Client: The target is the acyl-CoA thioesterase YciA from Aeromonadales. Its site combines a helix, a strand and neighbouring loops.

Target sequence: MTDIKNVDEVPAEKPRGMLMLRTLTMPADANPNGDVFGGWLMSQLDAAGAMMAYELCRGKVVTVAVDEIVFRNPVHVGDVVCVYCRVIHVGNTSLKIQLQMWTKHNDEARTSRVKVTECGITYVAVDDNGVKRHLPRELVEHKDELILNGYESMYSGNSQYECY

Starting 86-residue minibinder: MKIKVITYLLFEKDGKKIEIYFMRAERDDGVIKYVAASVDFGNGYEMRFYQFDEERDAEEVFLKLVREAEAKGYELKEKKENQYFS

The two are predicted to dock like this:
Amino acid sequence: MTDIKNVDEVPAEKPRGMLMLRTLTMPADANPNGDVFGGWLMSQLDAAGAMMAYELCRGKVVTVAVDEIVFRNPVHVGDVVCVYCRVIHVGNTSLKIQLQMWTKHNDEARTSRVKVTECGITYVAVDDNGVKRHLPRELVEHKDELILNGYESMYSGNSQYECY
Amino acid sequence: MKIKVITYLLFEKDGKKIEIYFMRAERDDGVIKYVAASVDFGNGYEMRFYQFDEERDAEEVFLKLVREAEAKGYELKEKKENQYFS
């Protein structure tokens, strides 16, 4: 039987993955009711995932289309949108990235984070002619550590993206 | 991004709202996507979002979303066509 202590001590959910994109929503693509269009949100998800995929694949990638994404909380113009990415699968020519979109609503003295959606996107590595190619050997050889310990376990450059 | 809302529908039932969208989105790199979406405000917030390369596929889903709202007893309250956003 779960006691009241365990319920009160359950940590609030936190974003999973590396922050790849943080942007302020602007009114340019708001729908008629002032909310940010899902199309703009999808473009942010895709951009964030593609940045991680490009770095890991060391080159051009293409996105597999996602037919359904369910947004459980609205995004309002003026919110800060944050997209967190982590690799959940590495194949021979592809990788799958789990993306989480969170917002900070600016409607209180202290902003709180709200999880908007979570989805997976599969990226396929391609050459300059758009032909499918194999992933870098280093990525494939260390895929278990990448999946377990996250994107930063693979990144060896001194130009780590500096946000947080 | 340039957005054309081809059709916007507002459905209502007992004070609860569902919005249904059929849209064309042109990204800054020139890629065009077609969207069908519903936003259900009934017992919270839920947006179901479907994106396609072909207009016909998005239109088919848009019509299915409309039929779902009608099957739930929602009544059409407002319709707008060909609204442009940039």

Consultant: All the structures and binding outcomes we discuss are computed, not measured.

Client: In round one, does the F85Y, S86M variant bind less well than the start?

Consultant: No, it is predicted to bind better and becomes the running best. Binder F85 only grazes target A30, whereas Y85 rests against target P32 and F37. Position 86 brushes target D29 either way. The new packing points to tyrosine, but the mutations are not separated.

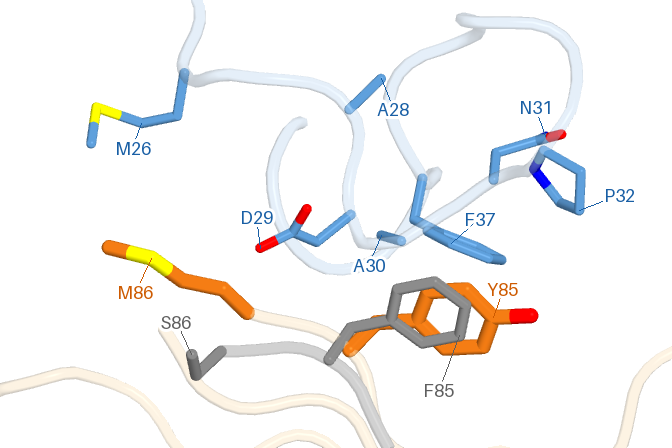
F85Y and S86M near target D29, A30, P32 and F37, with old side chains gray, new ones orange and target residues blue. Throughout, dashed lines are the polar contacts of just the one model drawn; the text follows the consensus of the predictions, so the two can differ.

Client: What happens to binding if we go with Y85Q?

Consultant: Predicted binding gets weaker, so Y85 stays. No reliable pose emerges, but glutamine presumably cannot replace an aromatic ring against target P32 and F37.

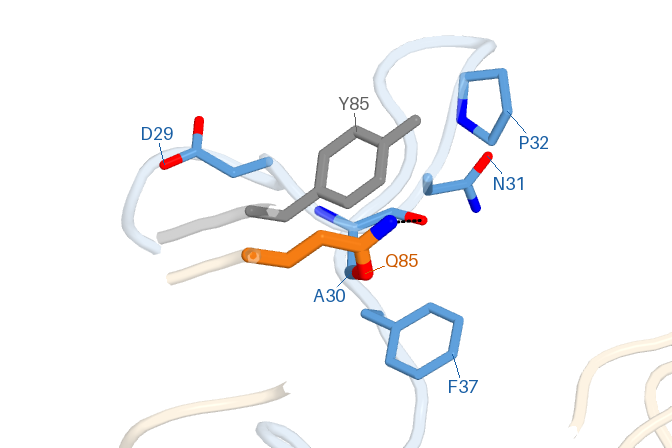
Y85Q near target P32 and F37.

Client: Will the target be bound less tightly after M1F and Y50K?

Consultant: Yes, far less tightly in the prediction, and both are dropped. Binder M1 had touched target G39 and W40, and binder Y50 target D67 and E68. Lysine might seem suited to those acids, but without a dependable pose, neither mutation can be singled out.

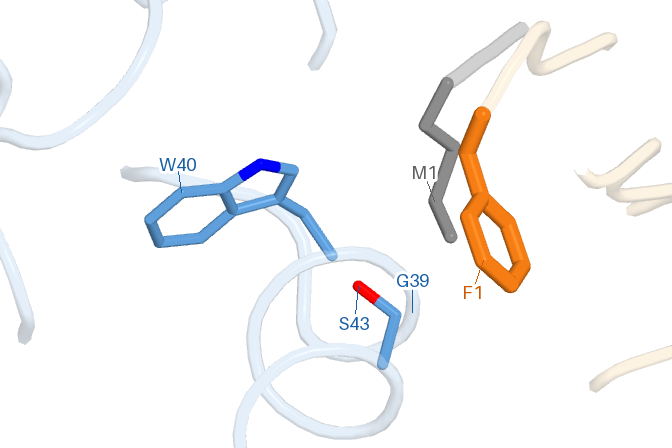
M1F near target G39, W40 and S43.

Client: State how E46D alters the interaction.

Consultant: The modelled interaction is greatly diminished, with no trustworthy pose. Binder E46, which stays, lies against target V70 and forms a salt bridge with R72. Aspartate keeps the charge but is one carbon shorter, so reach probably matters.

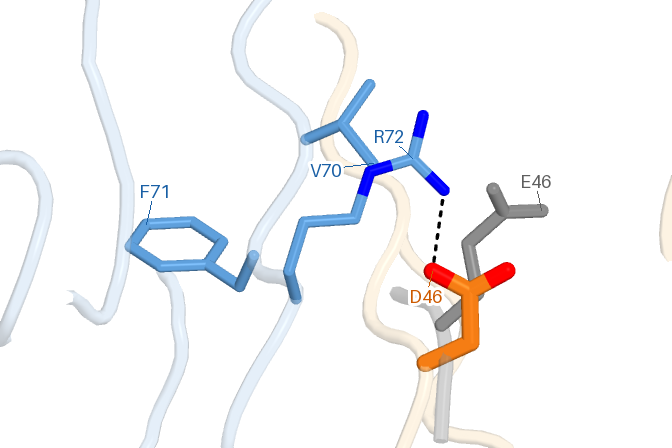
E46D near target V70 and R72.

Client: Does the F49V variant bind less well than the running best?

Consultant: No, it is predicted to bind far better and is carried forward. Binder V49 keeps the backbone hydrogen bond to target I69 and the packing with G38 and F71, while giving up G39 and M42. Binder M1 also loses target G39. Fewer contacts hardly explain the gain; perhaps compact, strand-favoring valine fits more easily beside the target helix.

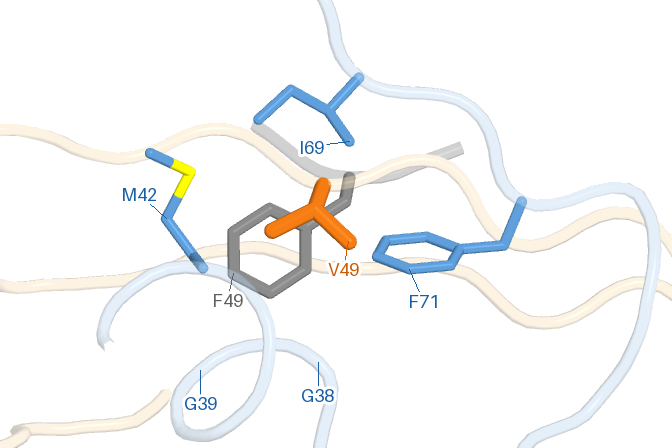
F49V near target G38, M42, I69 and F71.

Client: What happens if we go with M23L and Y45G?

Consultant: Computed binding gets much weaker, the pose is uncertain, and neither is kept. Binder M23 had leaned on target F37, while binder Y45 covered target F71, R72, N73 and P74. Glycine removes that broad surface, a plausible cause, though leucine could contribute.

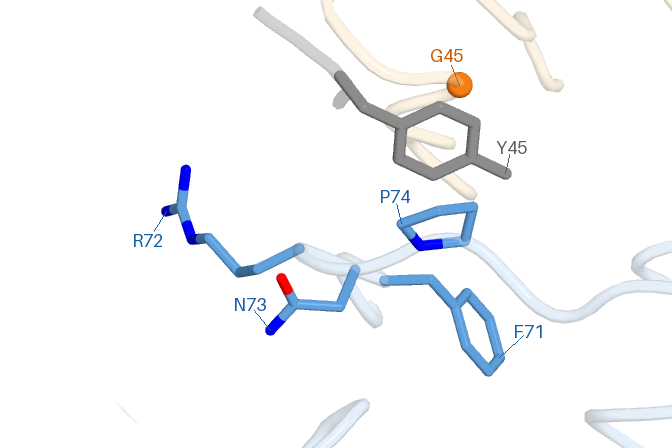
Y45G near target F71, R72, N73 and P74.

Client: Will the target be bound less tightly after M1Y?

Consultant: Yes, less tightly by prediction, so M1 stays. Methionine touches target W40 and S43, but tyrosine retains only S43. Binder I3 and M23 also lose target F37, suggesting that the rigid ring disturbs nearby packing.

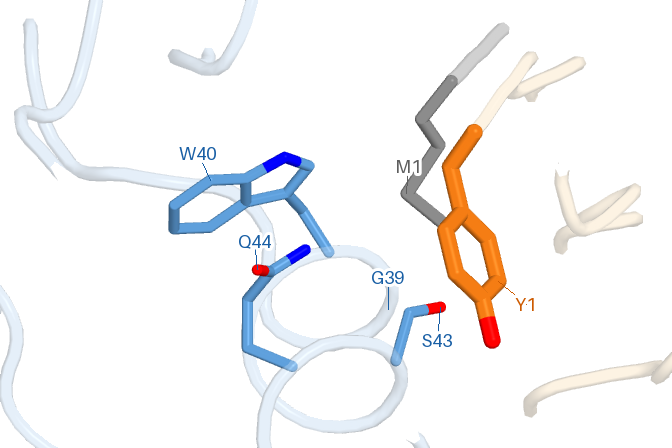
M1Y near target W40 and S43.

Client: State how M23V with Y45G alters the interaction.

Consultant: It is greatly diminished in the prediction, with no settled pose, and both are discarded. Again the binder side chains facing target F37 and F71 through P74 change together. The shared glycine is suspect, but this pair cannot isolate it.

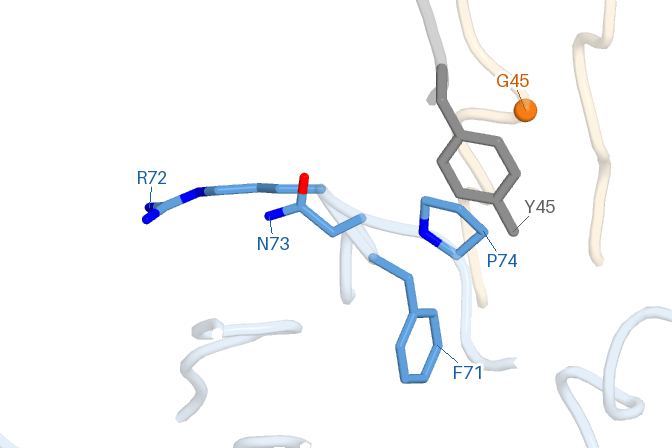
Y45G beside target F71 through P74.

Client: Does the F41Y, M86S variant bind less well than the running best?

Consultant: No, it is expected to bind better, and both are kept. Binder F41 had no consistent contact, while Y41 skims target D35. Restored binder S86 brushes target A28 but no longer D29. Binder R27 also gains a hydrogen bond to target S43, so the benefit may be indirect.

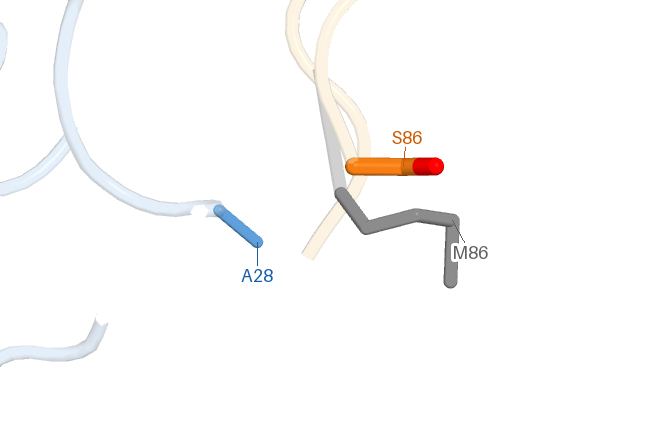
M86S near target A28.

Client: What happens with Y45D and M47L?

Consultant: Predicted binding gets far weaker, without a credible pose, so neither stays. Aspartate puts a small charged group where the ring covered target F71 through P74. Binder M47 had nestled against target G38 and F71, with a backbone hydrogen bond to F71, and branched leucine may fit poorly there. Either could be responsible.

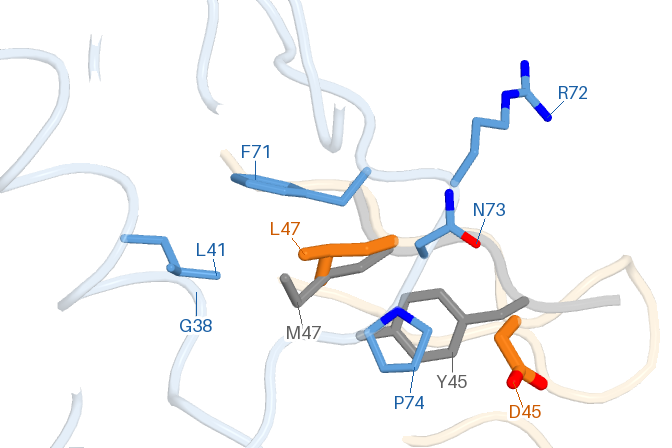
M47L and Y45D laid onto the earlier design's pose, near target G38 and F71 through P74.

Client: Will the target be bound less tightly after Y45G alone?

Consultant: Yes, far less tightly as modelled, with no reliable placement, so Y45 stays. This mutation is enough for a large loss without changing binder M23. Glycine probably both forfeits the packing on target F71 through P74 and loosens the binder loop.

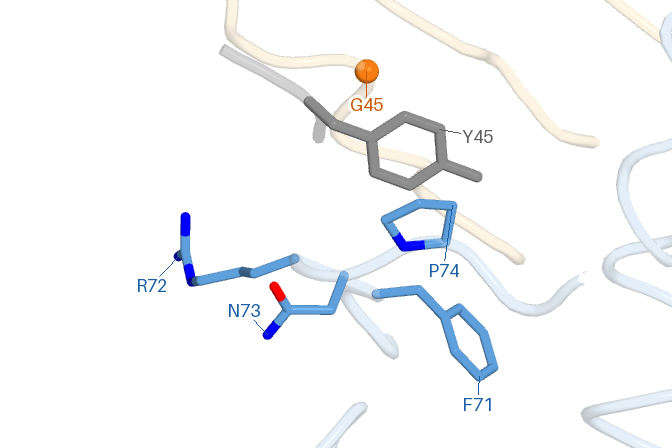
Y45G facing target F71, R72, N73 and P74.

Client: State how M1V with V49N alters the interaction.

Consultant: The computed interaction is diminished, and the running best stands. Binder V1 still touches target W40 and S43. Binder N49 keeps target G38 and the backbone bond to I69, but trades F71 for M42. Binder I3 gains target G39, while binder R27 loses its hydrogen bond to target S43. A polar amide may suit this greasy patch poorly, though the effects are not separated.

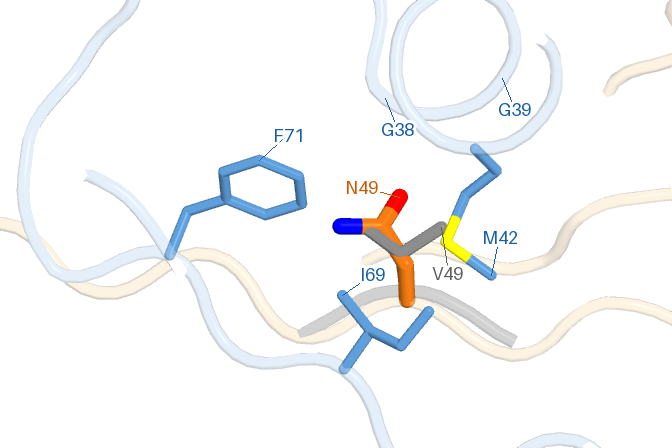
V49N near target G38, M42, I69 and F71.

Client: Does the A25V, V61K variant bind less well than the running best?

Consultant: No, it is predicted to bind better, and both are adopted. Binder A25 had no lasting contact, whereas V25 reaches target G39, and binder V49 gains target M42. Valine plausibly fills space over the glycine. Position 61, on the binder helix, makes no stable target contact either way, but lysine's contribution cannot be excluded.

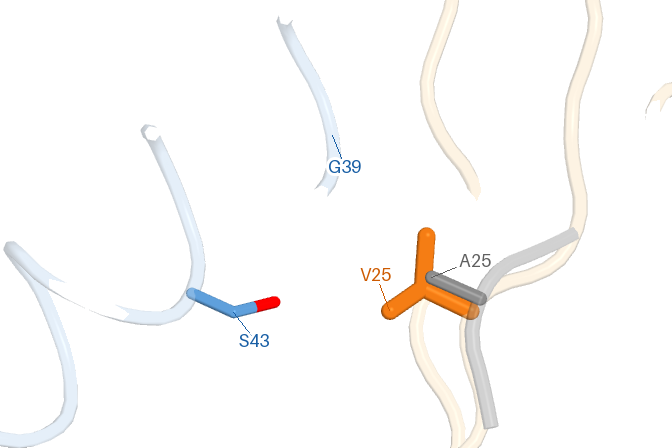
A25V near target G39 and S43.

Client: What happens if we go with R48D and S86T?

Consultant: Modelled binding gets much weaker, no convincing pose remains, and both are rejected. Binder R48 lies on target V70 and forms a salt bridge with E68, despite sitting near positive R72. Aspartate would probably repel E68. Binder S86 only grazes target A28, making threonine the less likely cause.

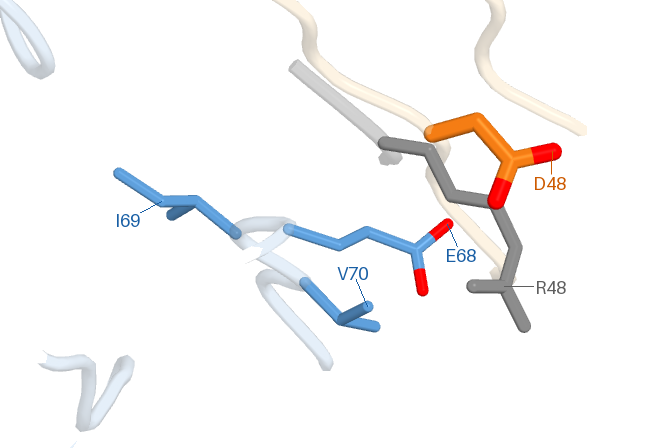
R48D laid onto the earlier design's pose, near target E68 and V70.

Client: Will the target be bound less tightly after Y45F and M47W?

Consultant: Yes, far less tightly by prediction, so neither is kept. Phenylalanine removes the hydroxyl from the ring facing target F71 through P74, and tryptophan may crowd target G38 and F71, where methionine fitted. With the pose unresolved, the cause stays open.

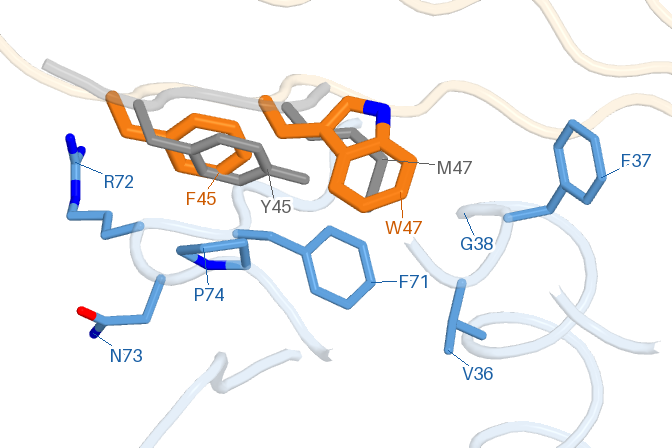
M47W and Y45F near target G38 and F71 through P74.

Client: Which design is best overall?

Consultant: The one from round thirteen, carrying A25V, F41Y, F49V, V61K and F85Y. It is predicted to bind far better than the start, with a confidently modelled interface.

Its sequence: MKIKVITYLLFEKDGKKIEIYFMRVERDDGVIKYVAASVDYGNGYEMRVYQFDEERDAEEKFLKLVREAEAKGYELKEKKENQYYS

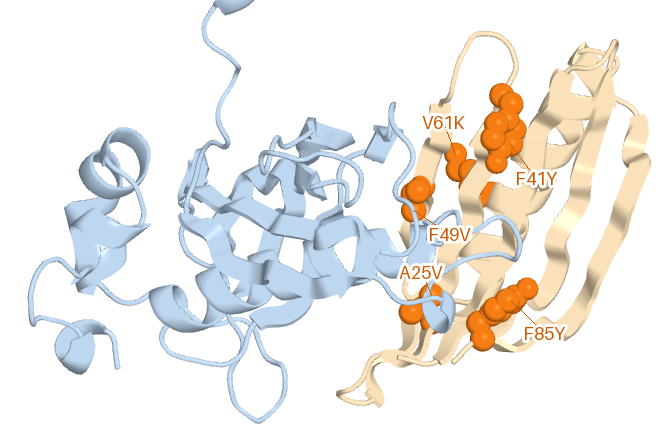
The final complex, with the target pale blue, the binder pale orange and side chains differing from the start as orange spheres.

Client: What does this target want from a binder?

Consultant: The predictions favor a binder strand whose positions 47 and 49 make backbone hydrogen bonds to target F71 and I69, with flexible methionine at 47 and compact valine at 49. Long, charged binder E46 and R48 meet target R72 and E68, while binder Y45 covers target F71 through P74.

They also favor surrounding target F37 with hydrophobic and aromatic side chains, here binder I3, V5, Y21, M23 and Y85. Along the target helix, binder M1 meets W40 and S43, binder V25 covers G39, and binder R27 bonds to S43 and D46.

Single mutations argue against glycine at binder position 45, a shorter acid at 46, glutamine at 85 and bulky rings at 1 or 49. Paired mutations suggest, less firmly, avoiding extra bulk at 47, a negative charge at 48 and a polar side chain at 49.